The target is large ribosomal subunit protein eL30 from a Candidatus Bathyarchaeota archaeon.

Target sequence: MSTVEISRSILNAVRTGRVYIGSKSTLKSVMFRRVRLVILAENTPKDLADSISYYCKLAGIPIYIYKGSSIELGRVCGKPFPVSALGIRDPGDSNILELVSMELG

Starting nanobody, numbered sequentially along the chain: QVQLQESGGGLVQPGGSLTLSCAASGYGFNLVRTGWFRQAPGKENEGVAAINAITGKATYADSVKGRFTISRDNAKDTVYLRMNSLKPEDTAIYYCASKVQGLYGNSLEDYWGQGTQVTVSS

In silico complex, binder last:
Amino acid sequence: MSTVEISRSILNAVRTGRVYIGSKSTLKSVMFRRVRLVILAENTPKDLADSISYYCKLAGIPIYIYKGSSIELGRVCGKPFPVSALGIRDPGDSNILELVSMELG
Amino acid sequence: QVQLQESGGGLVQPGGSLTLSCAASGYGFNLVRTGWFRQAPGKENEGVAAINAITGKATYADSVKGRFTISRDNAKDTVYLRMNSLKPEDTAIYYCASKVQGLYGNSLEDYWGQGTQVTVSS
Repeated sequence: MSTVEISRSILNAVRTGRVYIGSKSTLKSVMFRRVRLVILAENTPKDLADSISYYCKLAGIPIYIYKGSSIELGRVCGKPFPVSALGIRDPGDSNILELVSMELG
Repeated sequence: QVQLQESGGGLVQPGGSLTLSCAASGYGFNLVRTGWFRQAPGKENEGVAAINAITGKATYADSVKGRFTISRDNAKDTVYLRMNSLKPEDTAIYYCASKVQGLYGNSLEDYWGQGTQVTVSS
């Protein structure tokens, strides 16, 4: 599984599905159990990653660590700003959930 | 660490029903892919059903399709196997197994339960 495939699938999910972008939006979406998967940038600040991870484990929501920085993940999402976290509610036309499932093992 | 404990096995007549439970205990984990496997005397271990927490997809062995249903309760970290229209050939020890996400990282660990006996007999 290549980072290119996952990156393309993330953009497709953003464009065709329901995705919460940014750390605050993602954390809120996890607390309200609105998402099926959380993706964190590799460099997500520890306090933020810990908070999101805590609520994900309470809600049974898996986490995937994108192999890239928040700057790279922002570009992947088609955004002009860094993205430390995103939450996927609806993958839309993307295969992001299948790809992440395969990558996790 | 994480422990998986099966329950719900027992003796049932042909055509009867049972529901197996696989309860996860421990801390700091998510069950990502969880399945049921069975081993009958003199036979190889057979995958029966699995559910993927990420995709929501359930898969079944051909021998149990339409009779067995796997489901997941996120709030309790429990996976269920509802078995209807049971046949003598469903007699086996049923094992729960899961690929489990711990703290950070993209890797999963395999965990197995101890098994629960299901006997379908008159």

Every structure and every change in binding that we discuss comes from computation, and none has been measured.

## Variant 1: G102D

We begin in the nanobody's CDR3 with G102D, which is predicted to bind more weakly than the starting design. The glycine's backbone forms a hydrogen bond with target K57. An aspartate might seem a natural partner for that lysine, but it holds no lasting contact, and binder N30 also loses its packing against target K57 and G60. The loop may need glycine's small size or flexibility here. The starting design remains the current lead.

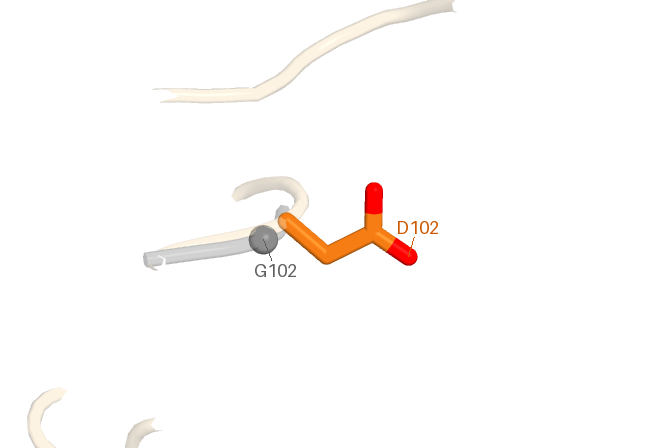
G102D, with no target residue near enough to draw; in these close-ups the old side chain is gray, the new one orange and target residues blue. The close-ups each come from a single predicted structure, whose polar contacts are dashed; a bond that most other predictions lack is treated as absent in the text.

## Variant 2: G105R

Further along CDR3, G105R leaves predicted binding essentially unchanged. The glycine grazes target I63 and I65, and the much longer arginine only grazes I63 and L104. Elsewhere, binder F29 and D77 engage target K57, through packing and a salt bridge respectively, while binder N30 and Q101 lose packing contacts. These gains and losses may cancel, and we keep the glycine.

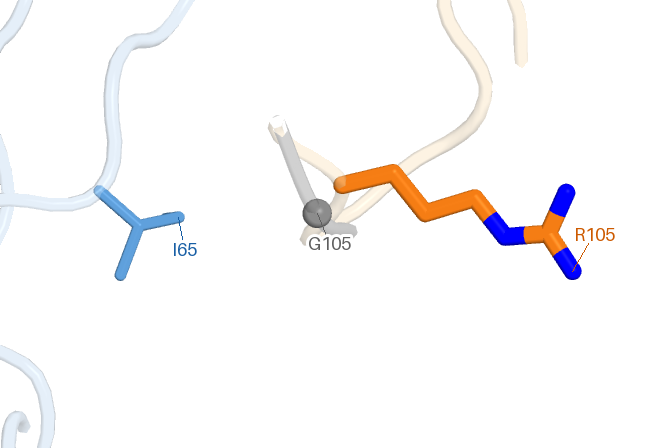
G105R, shown with target I65.

## Variant 3: G56W

Now to CDR2, where G56W is predicted to improve binding. The glycine hardly reaches R36, on a target strand, whereas the tryptophan lies against it. A broad aromatic ring suits arginine, offering surface to both its aliphatic stem and its flat, charged tip. That added contact is the likely source of the gain, and G56W becomes the current lead.

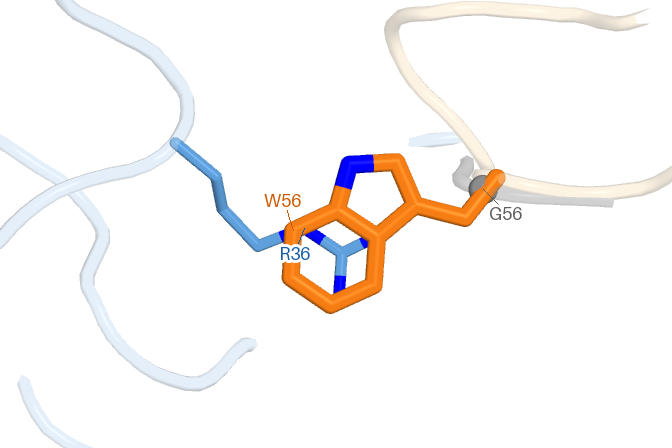
G56W, shown with target R36.

## Variant 4: K99R

K99R keeps the positive charge near the start of CDR3, yet it is predicted to bind far more weakly than the current lead. The lysine brushes G105, the target's last residue, and the arginine brushes both L104 and G105. Binder L103 even gains packing against target S53. These contacts do not explain so large a loss. The lysine stays.

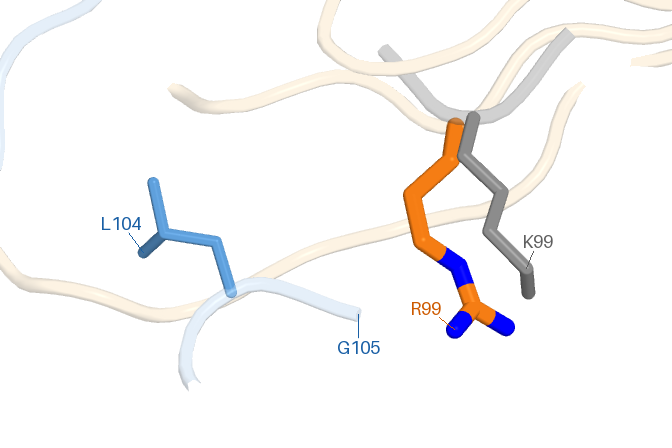
K99R, shown with target L104 and G105.

## Variant 5: N106S

With N106S, also in CDR3, the nanobody is predicted to bind more weakly. The asparagine rests against target Y64, I65 and L104 and makes a hydrogen bond to the backbone of I65. Serine sustains none of this. It is polar too, but probably too short to reach the strand and fill the same space, so we retain asparagine.

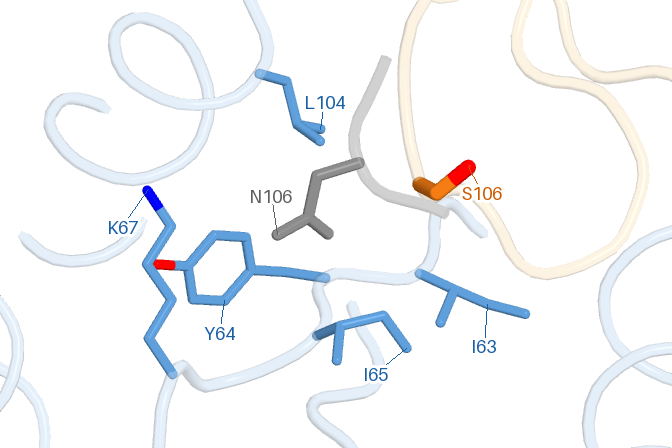
N106S, shown with target I63, Y64, I65, K67 and L104.

## Variant 6: G28D

In CDR1, G28D is predicted to impair binding. Both glycine and aspartate make only glancing contact with target K57, so placing a negative charge near the lysine yields no salt bridge. The contacts leave the loss unexplained, although the loop might depend on a backbone shape that glycine adopts more easily. The current lead is unchanged.

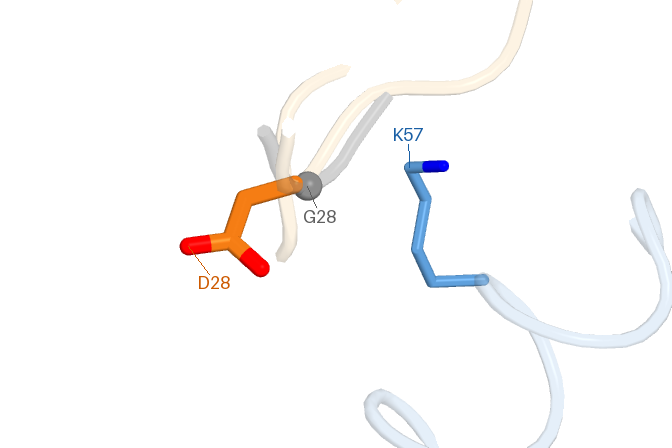
G28D, shown with target K57.

## Variant 7: Q101M

Back in CDR3, Q101M is predicted to impair binding severely. In the current lead, the glutamine forms hydrogen bonds with target K57 and the backbone of I63, and also packs against I63. With methionine, the complex cannot be modelled reliably, so we cannot describe new contacts. A plausible reading is that the target backbone needs a hydrogen bond donor here, which methionine's side chain lacks. We keep glutamine.

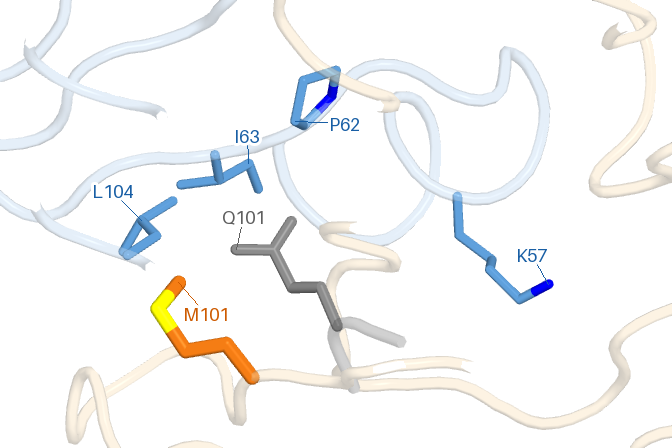
Q101M, shown with target K57, P62, I63 and L104.

## Variant 8: T55N

T55N, in CDR2, is predicted to bind much more weakly. The threonine makes a backbone hydrogen bond to target R36 and nestles against L97 and E98 on a target helix. Asparagine merely skims R36, E98 and S101. Threonine's branched, partly nonpolar side chain probably fits against the helix in a way that also positions the backbone for R36. It stays in the current lead.

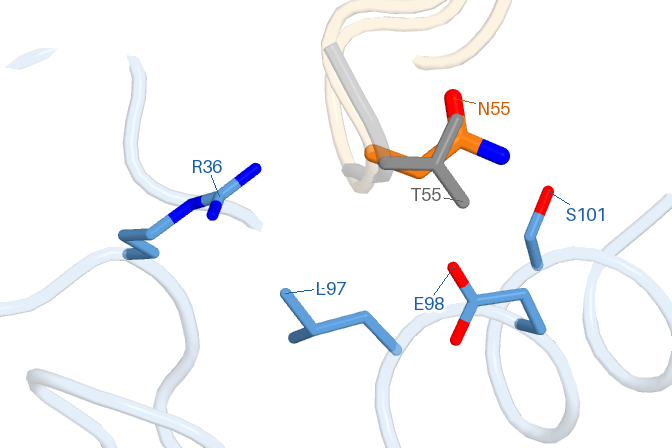
T55N, shown with target R36, L97, E98 and S101.

## Variant 9: N106H

We return to CDR3 with N106H, and the prediction is for far weaker binding. Histidine keeps neither the asparagine's hydrogen bond to target I65 nor its packing against Y64, I65 and L104. Binder N30 and G102 also lose their hold on target K57. With a smaller and a larger polar residue both losing the contacts, this site appears selective for shape. Asparagine remains.

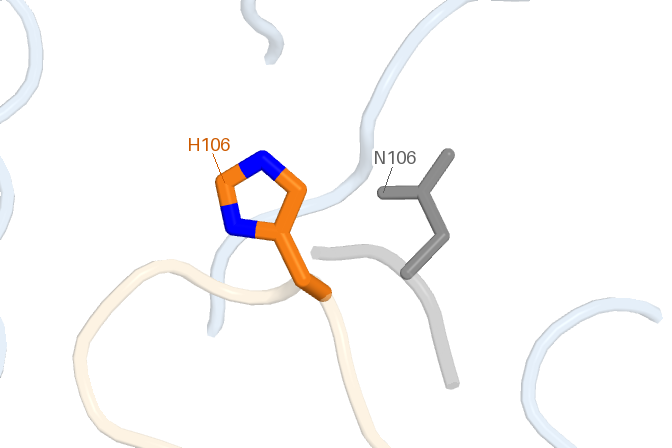
N106H, with the old binder laid onto the new pose and no target residue near enough to draw.

## Variant 10: Q101K

For Q101K in CDR3, predicted binding is about the same as for the current lead. Lysine preserves the hydrogen bond to the backbone of target I63, gives up the one to K57, and packs against L104 instead of I63. Around it, binder N30 shifts from target K57 and G60 toward P62 and I63, binder F29 meets target K57, and binder G102 lets go of it. Set beside methionine, this supports the idea that a donor for the I63 backbone is what matters. With no clear gain, glutamine stays.

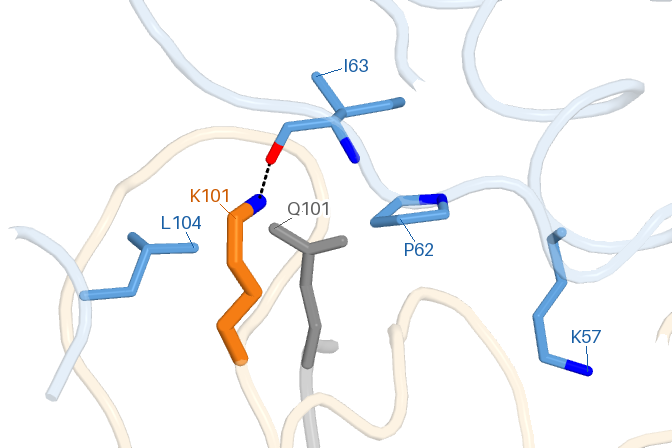
Q101K, shown with target K57, P62, I63 and L104.

## Variant 11: N30I

N30I, in CDR1, is predicted to bind more tightly. The asparagine touches target K57 and G60 and makes a hydrogen bond to the backbone of I61. Isoleucine gives up that bond but packs against all three residues and P62 as well, while binder Y104 gains contact with target S53. This largely nonpolar turn at the end of a helix seems to reward hydrophobic coverage more than one polar bond. The current lead now carries N30I/G56W.

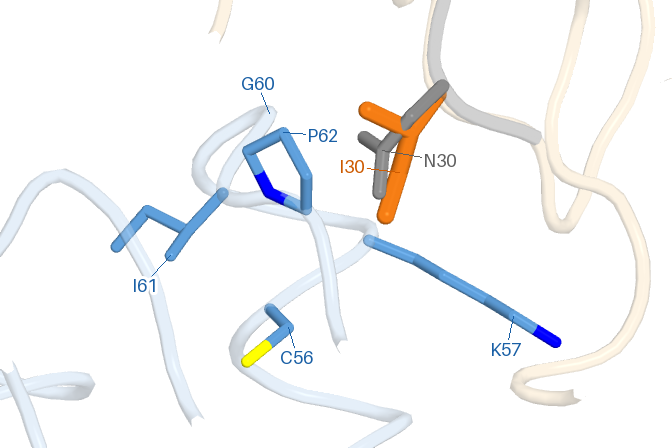
N30I, shown with target C56, K57, G60, I61 and P62.

## Variant 12: L108V

Late in CDR3, L108V is predicted to impair binding. Leucine and valine both sit against target L104, so the direct partner is the same. Binder I54 gains contact with target V100, but binder I30 loses target G60, and binder Y104 loses target S53. The shorter side chain may cover L104 less well and let the nanobody settle differently. We keep leucine.

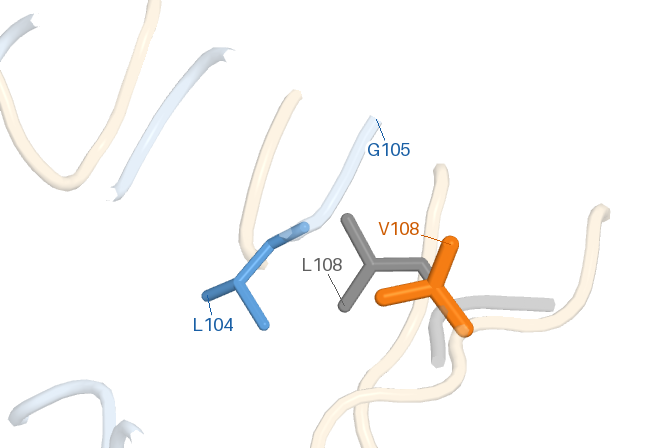
L108V, shown with target L104 and G105.

## Variant 13: L108A

Trim the same side chain further, to L108A, and the nanobody is again predicted to bind more weakly than the current lead. Alanine scarcely reaches target L104. Binder K99 gains packing against target G105, but hydrogen bonds from binder R33 to target G105 and from binder G102 to target K57 disappear. Both shorter residues suggest that leucine's reach is useful, and it stays.

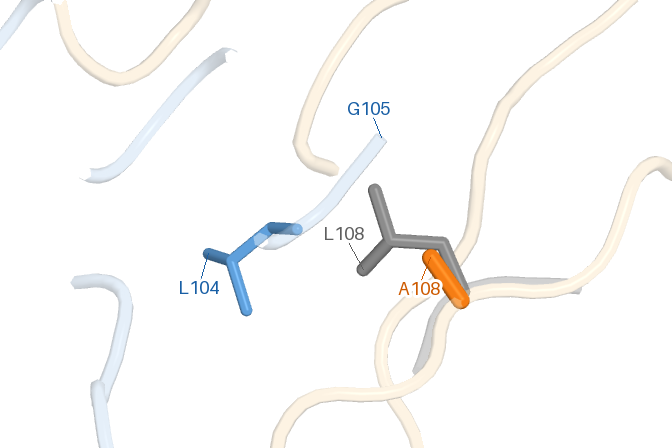
L108A, shown with target L104 and G105.

## Variant 14: N52G

In CDR2, N52G is predicted to impair binding sharply. The asparagine forms a hydrogen bond with target S101, whereas glycine has only a faint contact with target G105. The whole pose moves: binder I30 leaves target K57, G60 and P62 for I63, and binder V32 and I54 find new hydrophobic partners. The asparagine may therefore help seat the nanobody, beyond supplying one bond. We retain it.

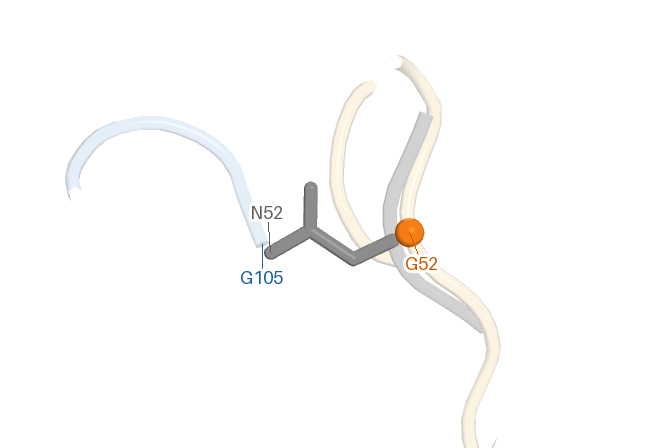
N52G, shown with target G105 and with the old binder laid onto the new pose.

## Variant 15: N52Q

Lengthening that side chain with N52Q is also predicted to make binding much weaker. Glutamine still forms a hydrogen bond with target S101, so that bond alone is not enough. Binder R33 loses its bond to the S101 backbone, and binder K76 and G102 lose contacts too, despite gains for binder F29, D77 and L103. Asparagine's exact length probably lets it share S101 with R33. The current lead stands.

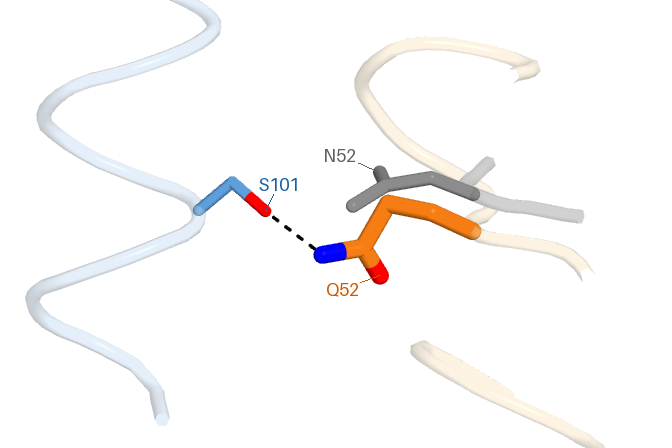
N52Q, shown with target S101.

## Variant 16: G105S

G105S, in CDR3, is predicted to improve binding. The glycine lightly touches target I63, I65 and L104, and the serine has no persistent target contact at all. The new contacts appear in CDR1, where the backbone of binder G28 bonds to target K57 and binder F29 settles against target S53 and C56. Binder I30 and G102 release target K57, and binder K76 releases target G60.

The benefit seems indirect, perhaps through a change in the shape of CDR3 that the bulkier arginine does not reproduce. The current lead becomes N30I/G56W/G105S.

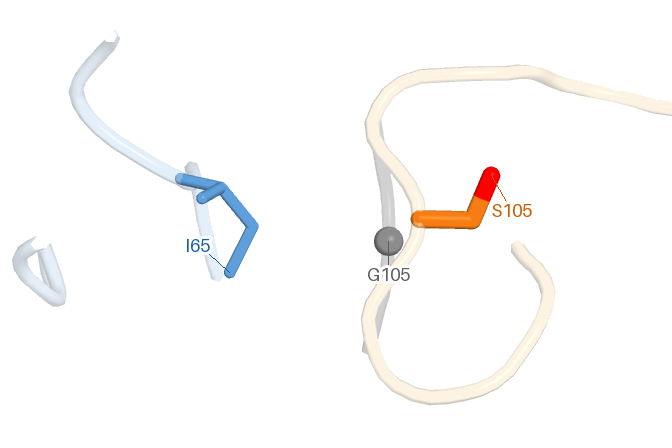
G105S, shown with target I65.

## Variant 17: N106D

Next door in CDR3, N106D is predicted to bind far more weakly. Aspartate loses the asparagine's packing and its hydrogen bond to target I65, leaving a slight touch on L104. The recent contacts of binder G28 and F29 also go, although binder I30, Q101 and L103 gain packing. Aspartate matches asparagine in size but is charged and has no side-chain donor. Together with serine and histidine, it suggests that this site needs both asparagine's shape and its neutral amide, which we keep.

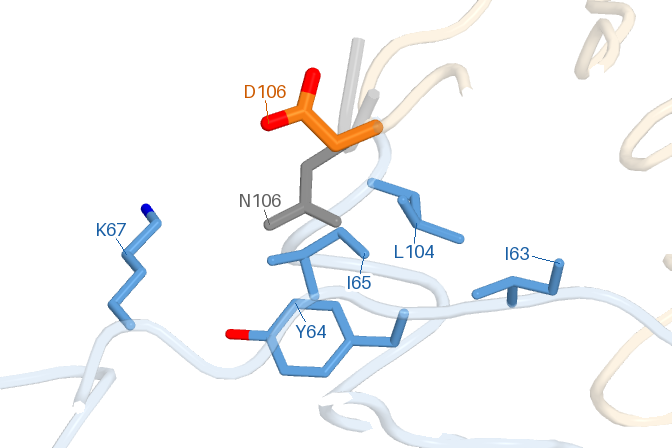
N106D, shown with target I63, Y64, I65, K67 and L104.

## What the predictions favor

The best design overall is N30I/G56W/G105S. It is predicted to bind much more tightly than the starting nanobody, and its interface is modelled with confidence.

Final sequence: QVQLQESGGGLVQPGGSLTLSCAASGYGFILVRTGWFRQAPGKENEGVAAINAITWKATYADSVKGRFTISRDNAKDTVYLRMNSLKPEDTAIYYCASKVQGLYSNSLEDYWGQGTQVTVSS

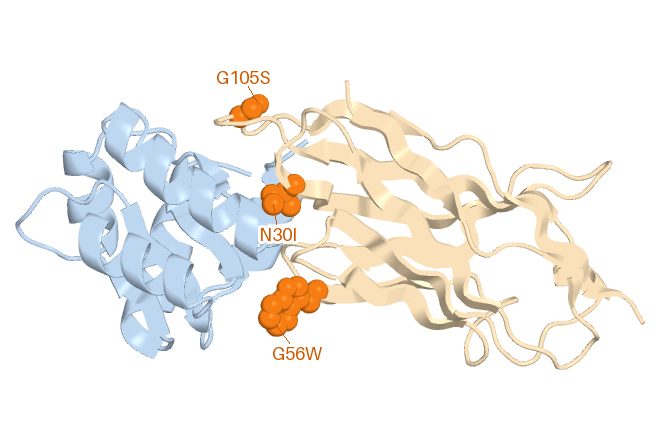
The whole final complex, with the target pale blue, the binder pale orange and the side chains that differ from the start as orange spheres.

Against this target, the predictions favor precisely fitted polar residues surrounded by nonpolar packing. Binder 101 and 106 bond to the backbone of the target's I63 to I65 strand: glutamine or lysine serves at 101, while asparagine is preferred to everything tried at 106. Binder N52 and R33 share target S101, and binder T55 links target R36 to the helix at L97 and E98.

Around these anchors, the predictions favor isoleucine at binder 30 for the target's turn at G60 and I61, tryptophan at 56 against target R36, leucine at 108 against target L104, and a small serine at 105. Binder F29, I54 and Y104 also contribute broad contacts in the final model, though no variant tests them.

The changes to avoid, by these predictions, are replacing the binder's glycines at 28 or 102 with aspartate, removing the donor at 101, and shortening the leucine at 108. Even conservative mutations call for care, since K99R, N52Q and N106D are each predicted to impair binding greatly.